The target is small ribosomal subunit protein uS9, from Bacteria candidate phyla.

Target sequence: MVQKSDDKMARAVGRRKTASARVRITPGKGTITVNGKDYKVYFPTKLLQDAVVAPLVVTAKEKEMDISVKVVGGGPVGQAHAVRHGIARALVEWNSELKPVLKAEGFMTRDPRAKERKKPGLHKARRAHQWRKR

Starting minibinder sequence: GPEGERQVRKATKIAIEVVKRMGERLELSKKDTKRAVKRFKKLVKKVLKRAKREGEDDADRIVKKVMKAARKVVRQMKALKAALEAQ

In silico complex, binder last:
């Protein structure tokens, strides 16, 4: 017999630059609180709100989880990205089958920004190195 | 490879669930939601057929294309809902 009190809770830490987000998730109705406030109050722009919910949307979990976040450091953009990273990691802890989607969308890395956008030597190695992996 | 194929299958199952739940959230009819799922499955079949033809072996790249197909179907579902509300 499965009871609601037996539902999984998952925790993770997300990071972006100096921002750090401690995330807790549990099955629920889709409530998201950040530092004690509704996430739309804490992150008042659509852009930041979309960043926060993106891992939930791509896994069909945005109305299925209650999420509590404590975030410190950085500015609003860094904090929203740290929260996004932490939610993605917590979702994988909750259900590892979500990982391929979250990885493919780039939500499992804390700094998706590419420092080096282009490298001159990449073309020389592409065929030999790829085939050696198999 | 076998691991890559497993990851693609898992992502496809998740994306099907995304489409189904979008139908529920948009309050689309059961029939319209099923049509969206069928359309999504057709797009995934095309993605996989193209990946095989081109020898693509990067599972992450294939999963990205599956998720892009899911987003296309979701946009179409939202457009359908908007059209129904304008009636």
């Amino acid at each position: 017999m499965v009871q609601k009190s037996d539902d999984k809770m998952a925790r993770a830490v997300g990071r972006r630059k100096t921002a750090s987000a401690r995330v807790r998730i549990t099955p629920g109705k889709g409530t998201i609180t950040v530092n004690g406030k509704d996430y739309k109050v804490y992150f008042p722009t659509k852009l930041l709100q979309d960043a926060v919910v993106a891992p939930l949307v791509v896994t069909a979990k945005e109305k299925e989880m209650d999420i509590s976040v404590k975030v410190v450091g950085g500015g609003p953009v860094g904090q929203a990205h740290a929260v996004r990273h932490g939610i993605a990691r917590a979702l994988v802890e909750w259900n590892s089958e979500l990982k391929p989607v979250l990885k493919a969308e780039g939500f499992m890395t804390r700094d998706p920004r590419a420092k080096e956008r282009k490298k001159p030597g990449l073309h020389k190695a592409r065929r030999a190195h790829q085939w050696r992996k198999r | 490879g076998p691991e890559g194929e497993r990851q693609v299958r898992k992502a496809t199952k998740i994306a099907i669930e995304v489409v189904k739940r979008m139908g529920e959230r948009l309050e689309l009819s059961k029939k319209d939601t099923k049509r969206a799922v069928k359309r999504f499955k057709k797009l995934v079949k095309k993605v996989l057929k193209r990946a095989k033809r081109e020898g693509e072996d990067d599972a992450d790249r294939i999963v990205k294309k599956v998720m892009k197909a899911a987003r296309k179907v979701v946009r179409q579902m939202k457009a359908l809902k908007a059209a129904l509300e304008a009636q």

All structures and binding effects here are model predictions, not experimental findings.

The first step makes two substitutions in the binder, R25W and K64Y. R25, on helix 1, forms salt bridges with target E62 and E64, while K64, on helix 3, rests against target A104. As I read the prediction, the pair is a large loss for binding. No reliable pose emerges, so lost charge pairing and added bulk are only possible causes. The starting sequence remains the working design.

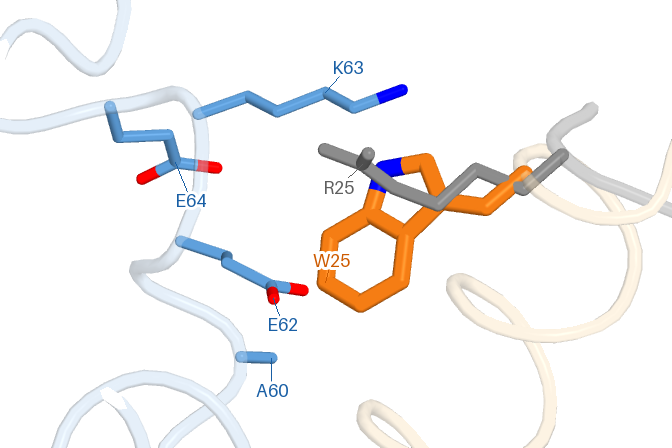
R25W near target A60, E62, K63 and E64, with the old side chain gray, the new one orange and target residues blue. Each close-up shows one of several predicted models, with close polar atoms joined by dashes; some don't hold up in repeat predictions, and the text doesn't count them.

Next, R21Y replaces a helix 1 arginine that pairs with target E64 but lies near the like charge of target K61. The variant is predicted to bind far more strongly and becomes the working design. Y21 lies against target loop residues A60, E62 and K63 and hydrogen-bonds to E62. The ring probably fits this loop better while relieving the repulsion.

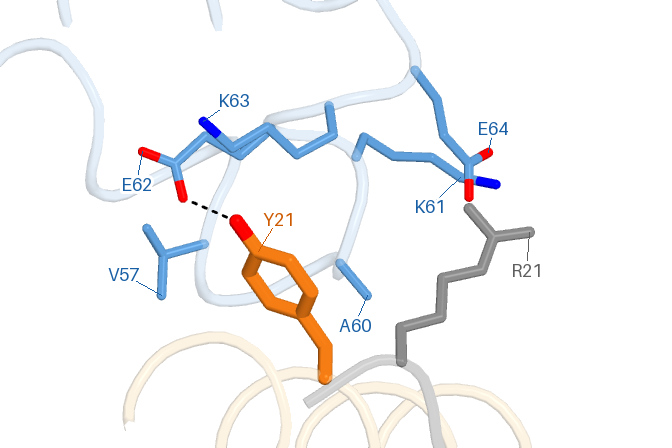
R21Y with target V57 and A60 through E64.

I14Q changes a helix 1 residue that nestles against target L98 and V101. With it present, the binder's hold is expected to loosen sharply. Q14 keeps V101 and hydrogen-bonds to the backbone of target T59, but loses L98. A polar amide seems a poor trade on this hydrophobic patch, and I14 stays.

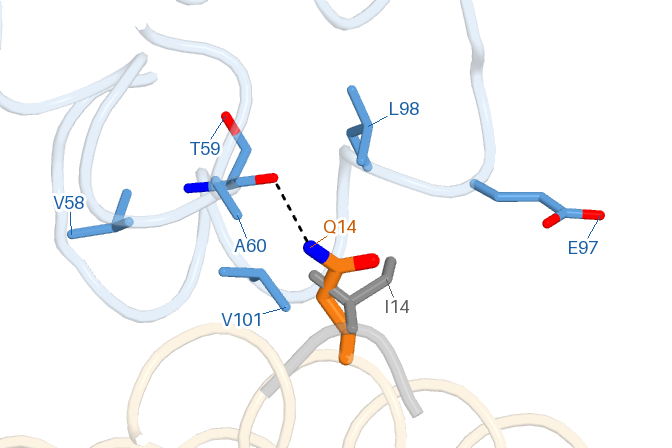
I14Q with target T59, L98 and V101.

Q7M and D60M come together. Binder Q7 touches target P100, and binder D60 forms a salt bridge with target K103. The pair is a predicted gain for binding, and both are carried forward. M7 still meets P100, while M60 spreads across target P100, K103 and A104. Broader nonpolar contact may explain the gain, though neither substitution can be credited alone.

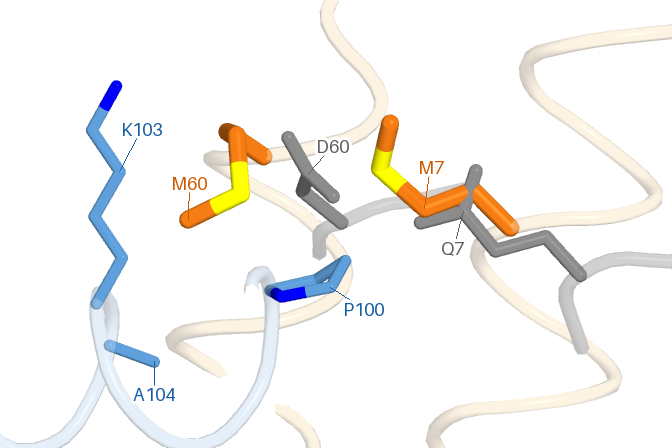
D60M and Q7M with target P100, K103 and A104.

The next step combines K10L with M60W. In the working design, K10 forms a salt bridge with target E97, and M60 covers target P100, K103 and A104. This variant is expected to bind much more weakly and is set aside. L10 still touches E97, whose salt bridge passes to binder R6, and W60 loses P100. This step cannot show which change matters more.

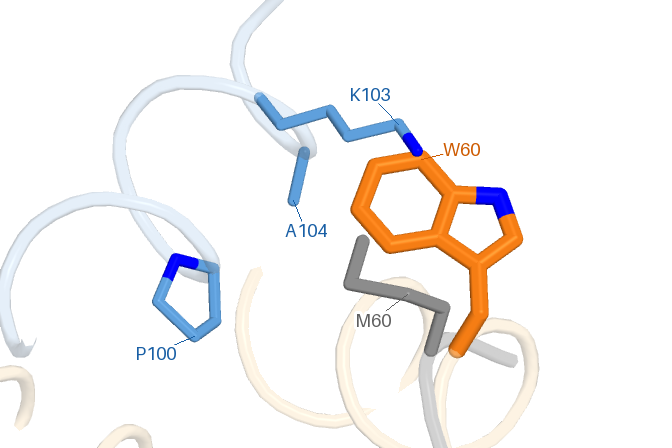
M60W beside target P100, K103 and A104.

I14F puts an aromatic ring where isoleucine meets target L98 and V101. With phenylalanine there, the modelled hold loosens greatly, so I14 is retained. The binder cannot be placed with confidence. Since phenylalanine is also hydrophobic, the site probably selects for size and shape as well.

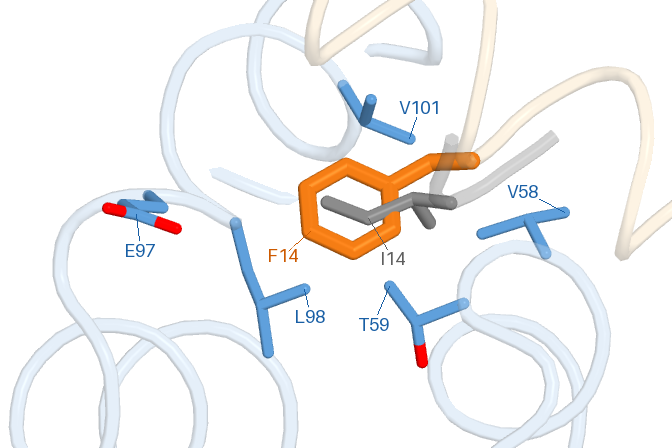
I14F among target V58, T59, E97, L98 and V101.

Y21K and K64L alter the tyrosine on the target loop and the lysine beside target A104. I read the pair as a predicted loss for binding, and neither is kept. K21 pairs with target E64 and hydrogen-bonds to the backbone of target A60, while L64 still touches A104. The new polar contacts may not repay the ring's lost packing against E62 and K63.

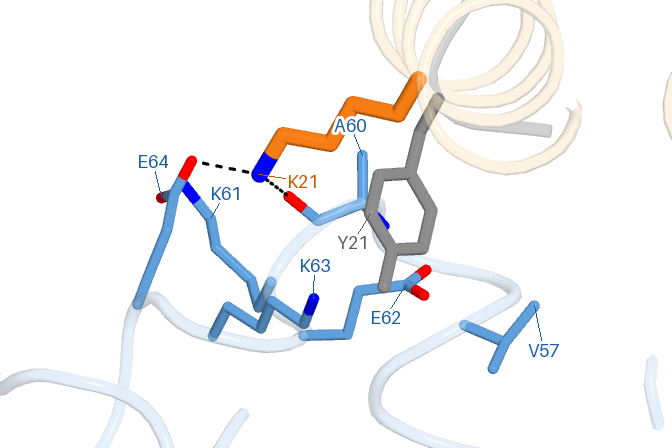
Y21K with target V57 and A60 through E64.

M60A and M67D replace two helix 3 methionines, the first covering target P100, K103 and A104, the second target V101, A104 and E105. Far weaker binding is predicted, and both methionines stay. There is no trustworthy pose to inspect, but aspartate would plausibly bring a negative charge against nonpolar V101 and acidic E105, while alanine offers less surface.

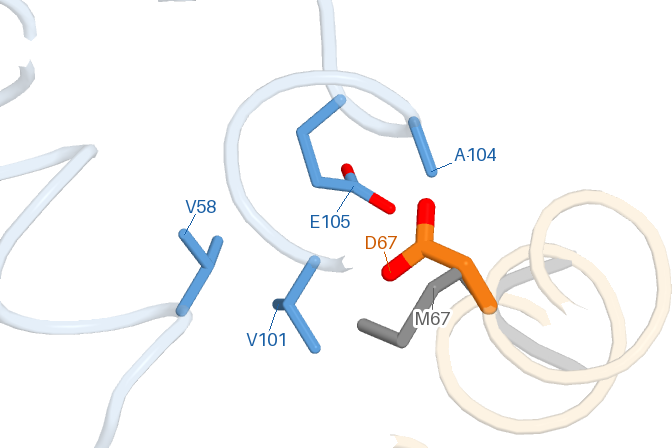
M67D laid onto the earlier design's pose, with target V58, V101, A104 and E105.

V18G and K64A shorten two binder residues: V18 contacts target V58 and T59, and K64 contacts target A104. With both present, the hold is predicted to tighten, and they join the working design. G18 and A64 only graze the target, but binder I14 gains target T59 and binder Y21 gains target V57. Removing bulk may let these neighbors settle closer.

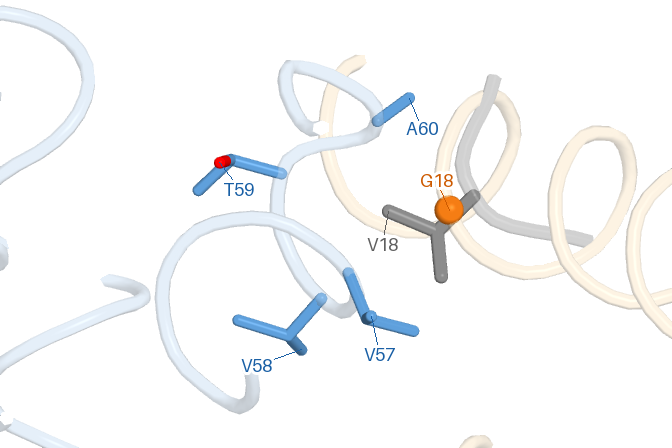
V18G opposite target V57, V58, T59 and A60.

R25K and R71K exchange arginines for lysines. R25 now touches target V57 and pairs with target E62, while R71 leans on and pairs with target E105. In the model, this is a non-event for binding, so the arginines remain. Both lysines preserve the salt bridges, suggesting that either positive side chain can serve.

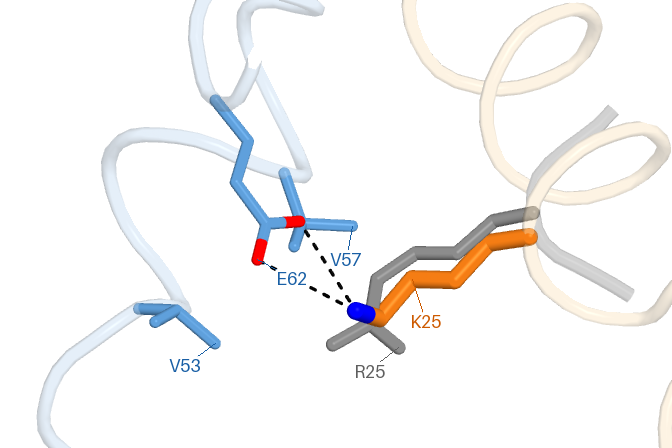
R25K with target V53, V57 and E62.

K10T and M60D change the lysine paired with target E97 and the methionine over target P100, K103 and A104. The variant is expected to bind on par with the working design and is not adopted. T10 touches E97 without a salt bridge, and D60 regains one with K103. The effects may offset each other, or both may be small.

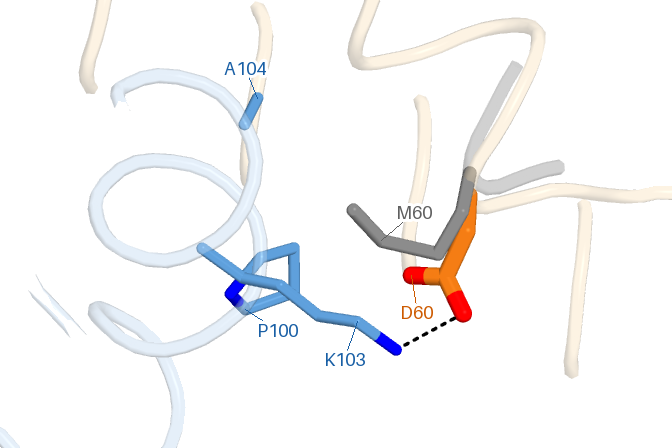
M60D with target P100, K103 and A104.

A70M lengthens a helix 3 residue that has no consistent contact with the target. With methionine there, the predicted hold stays about the same, and A70 is kept. M70 reaches target V58, but this extra contact apparently adds little.

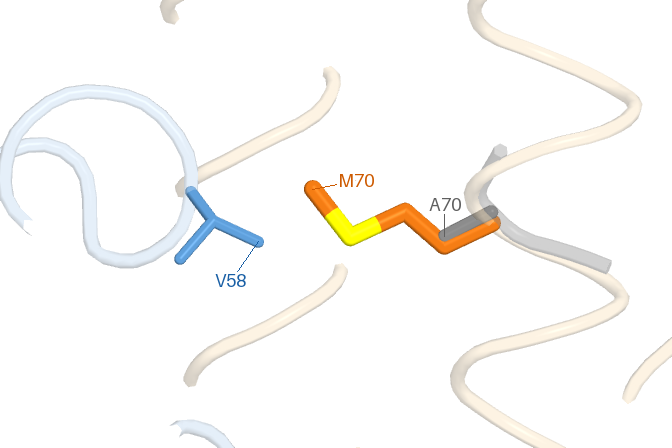
A70M beside target V58.

L43M alters a position on binder helix 2 that makes no lasting target contact. The way I see it, this is a computed non-event for binding, and L43 stays. M43 does not engage the target either, which probably explains the indifference.

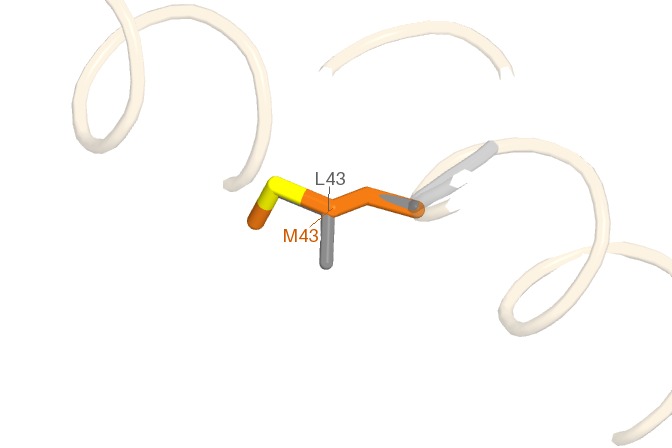
L43M, with no target residue near enough to be drawn.

Y21K is now paired with R71Q. Binder Y21 contacts target V57, A60, E62 and K63, and binder R71 pairs with target E105. The variant is predicted to bind far more weakly and is dropped. No dependable pose results. Giving up the ring's packing and a salt bridge together may remove support from both contacting helices.

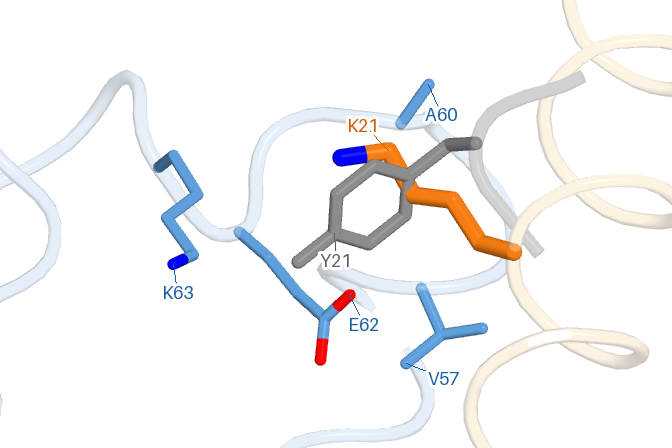
Y21K with target V57, A60, E62 and K63.

M67F replaces the methionine lying across target V101, A104 and E105. With this substitution, the hold is expected to loosen greatly, so M67 remains. F67 keeps V101 and E105 but loses A104, and binder V63 and R71 lose their packing against target P100 and E105, respectively. A rigid ring probably disturbs the seating of helix 3.

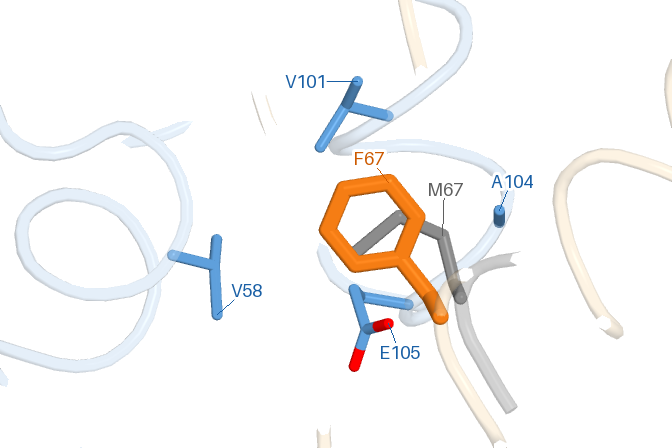
M67F with target V58, V101, A104 and E105.

E17L and R71L replace a glutamate that only brushes target A60 and the arginine paired with target E105. Together they are a large predicted loss for binding, and neither is kept. The model finds no convincing pose. Leucine cannot form the salt bridge to E105, a plausible cause, although E17L may contribute.

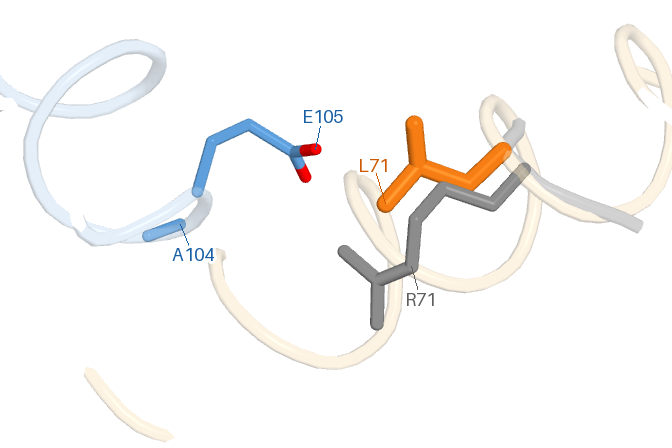
R71L laid onto the earlier design's pose, with target A104 and E105.

M60W is tried alone, replacing the methionine over target P100, K103 and A104. Predicted binding is on par with the working design, which keeps M60. W60 contacts target K99, P100 and K103, so there seems to be room for it. The earlier loss with K10L may therefore reflect the leucine or the combination, though the surrounding design has since changed.

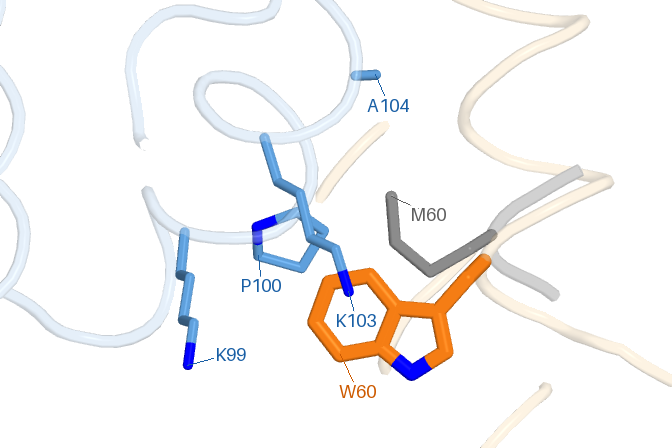
M60W with target K99, P100, K103 and A104.

The best design in the series carries Q7M, V18G, R21Y, D60M and K64A. It has a confidently modelled interface and is predicted to bind far better than the start.

Final sequence: GPEGERMVRKATKIAIEGVKYMGERLELSKKDTKRAVKRFKKLVKKVLKRAKREGEDDAMRIVAKVMKAARKVVRQMKALKAALEAQ

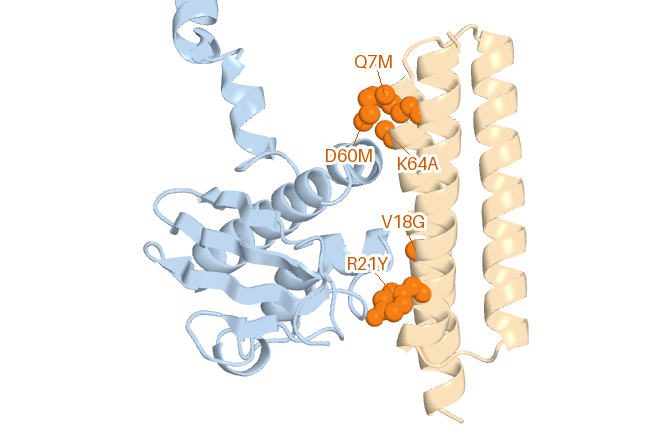
The whole final complex, with the target pale blue, the binder pale orange and the side chains that differ from the start as orange spheres.

For this target, the predictions favor a nonpolar, nonaromatic center: binder I14 against target T59, L98 and V101, and binder M67 across target V101, A104 and E105. They also favor tyrosine at binder position 21, lying along the target's A60 to K63 loop and hydrogen-bonding to E62, the only substitution to give a predicted gain on its own. At binder positions 25 and 71, either arginine or lysine suits target E62 and E105.

Binder M7, M60 and V63 gather around target P100, although position 60 can also accommodate tryptophan, or aspartate alongside T10. Binder K10 pairs with target E97, but that salt bridge does not appear essential. Small residues at binder positions 18 and 64 are favored as a pair.

The predictions argue against phenylalanine at binder positions 14 and 67, and against glutamine at 14. Less certainly, because these changes came in pairs, they disfavor aspartate at 67, lysine at 21, leucine at 10, and removing the positive charge at 25 or 71.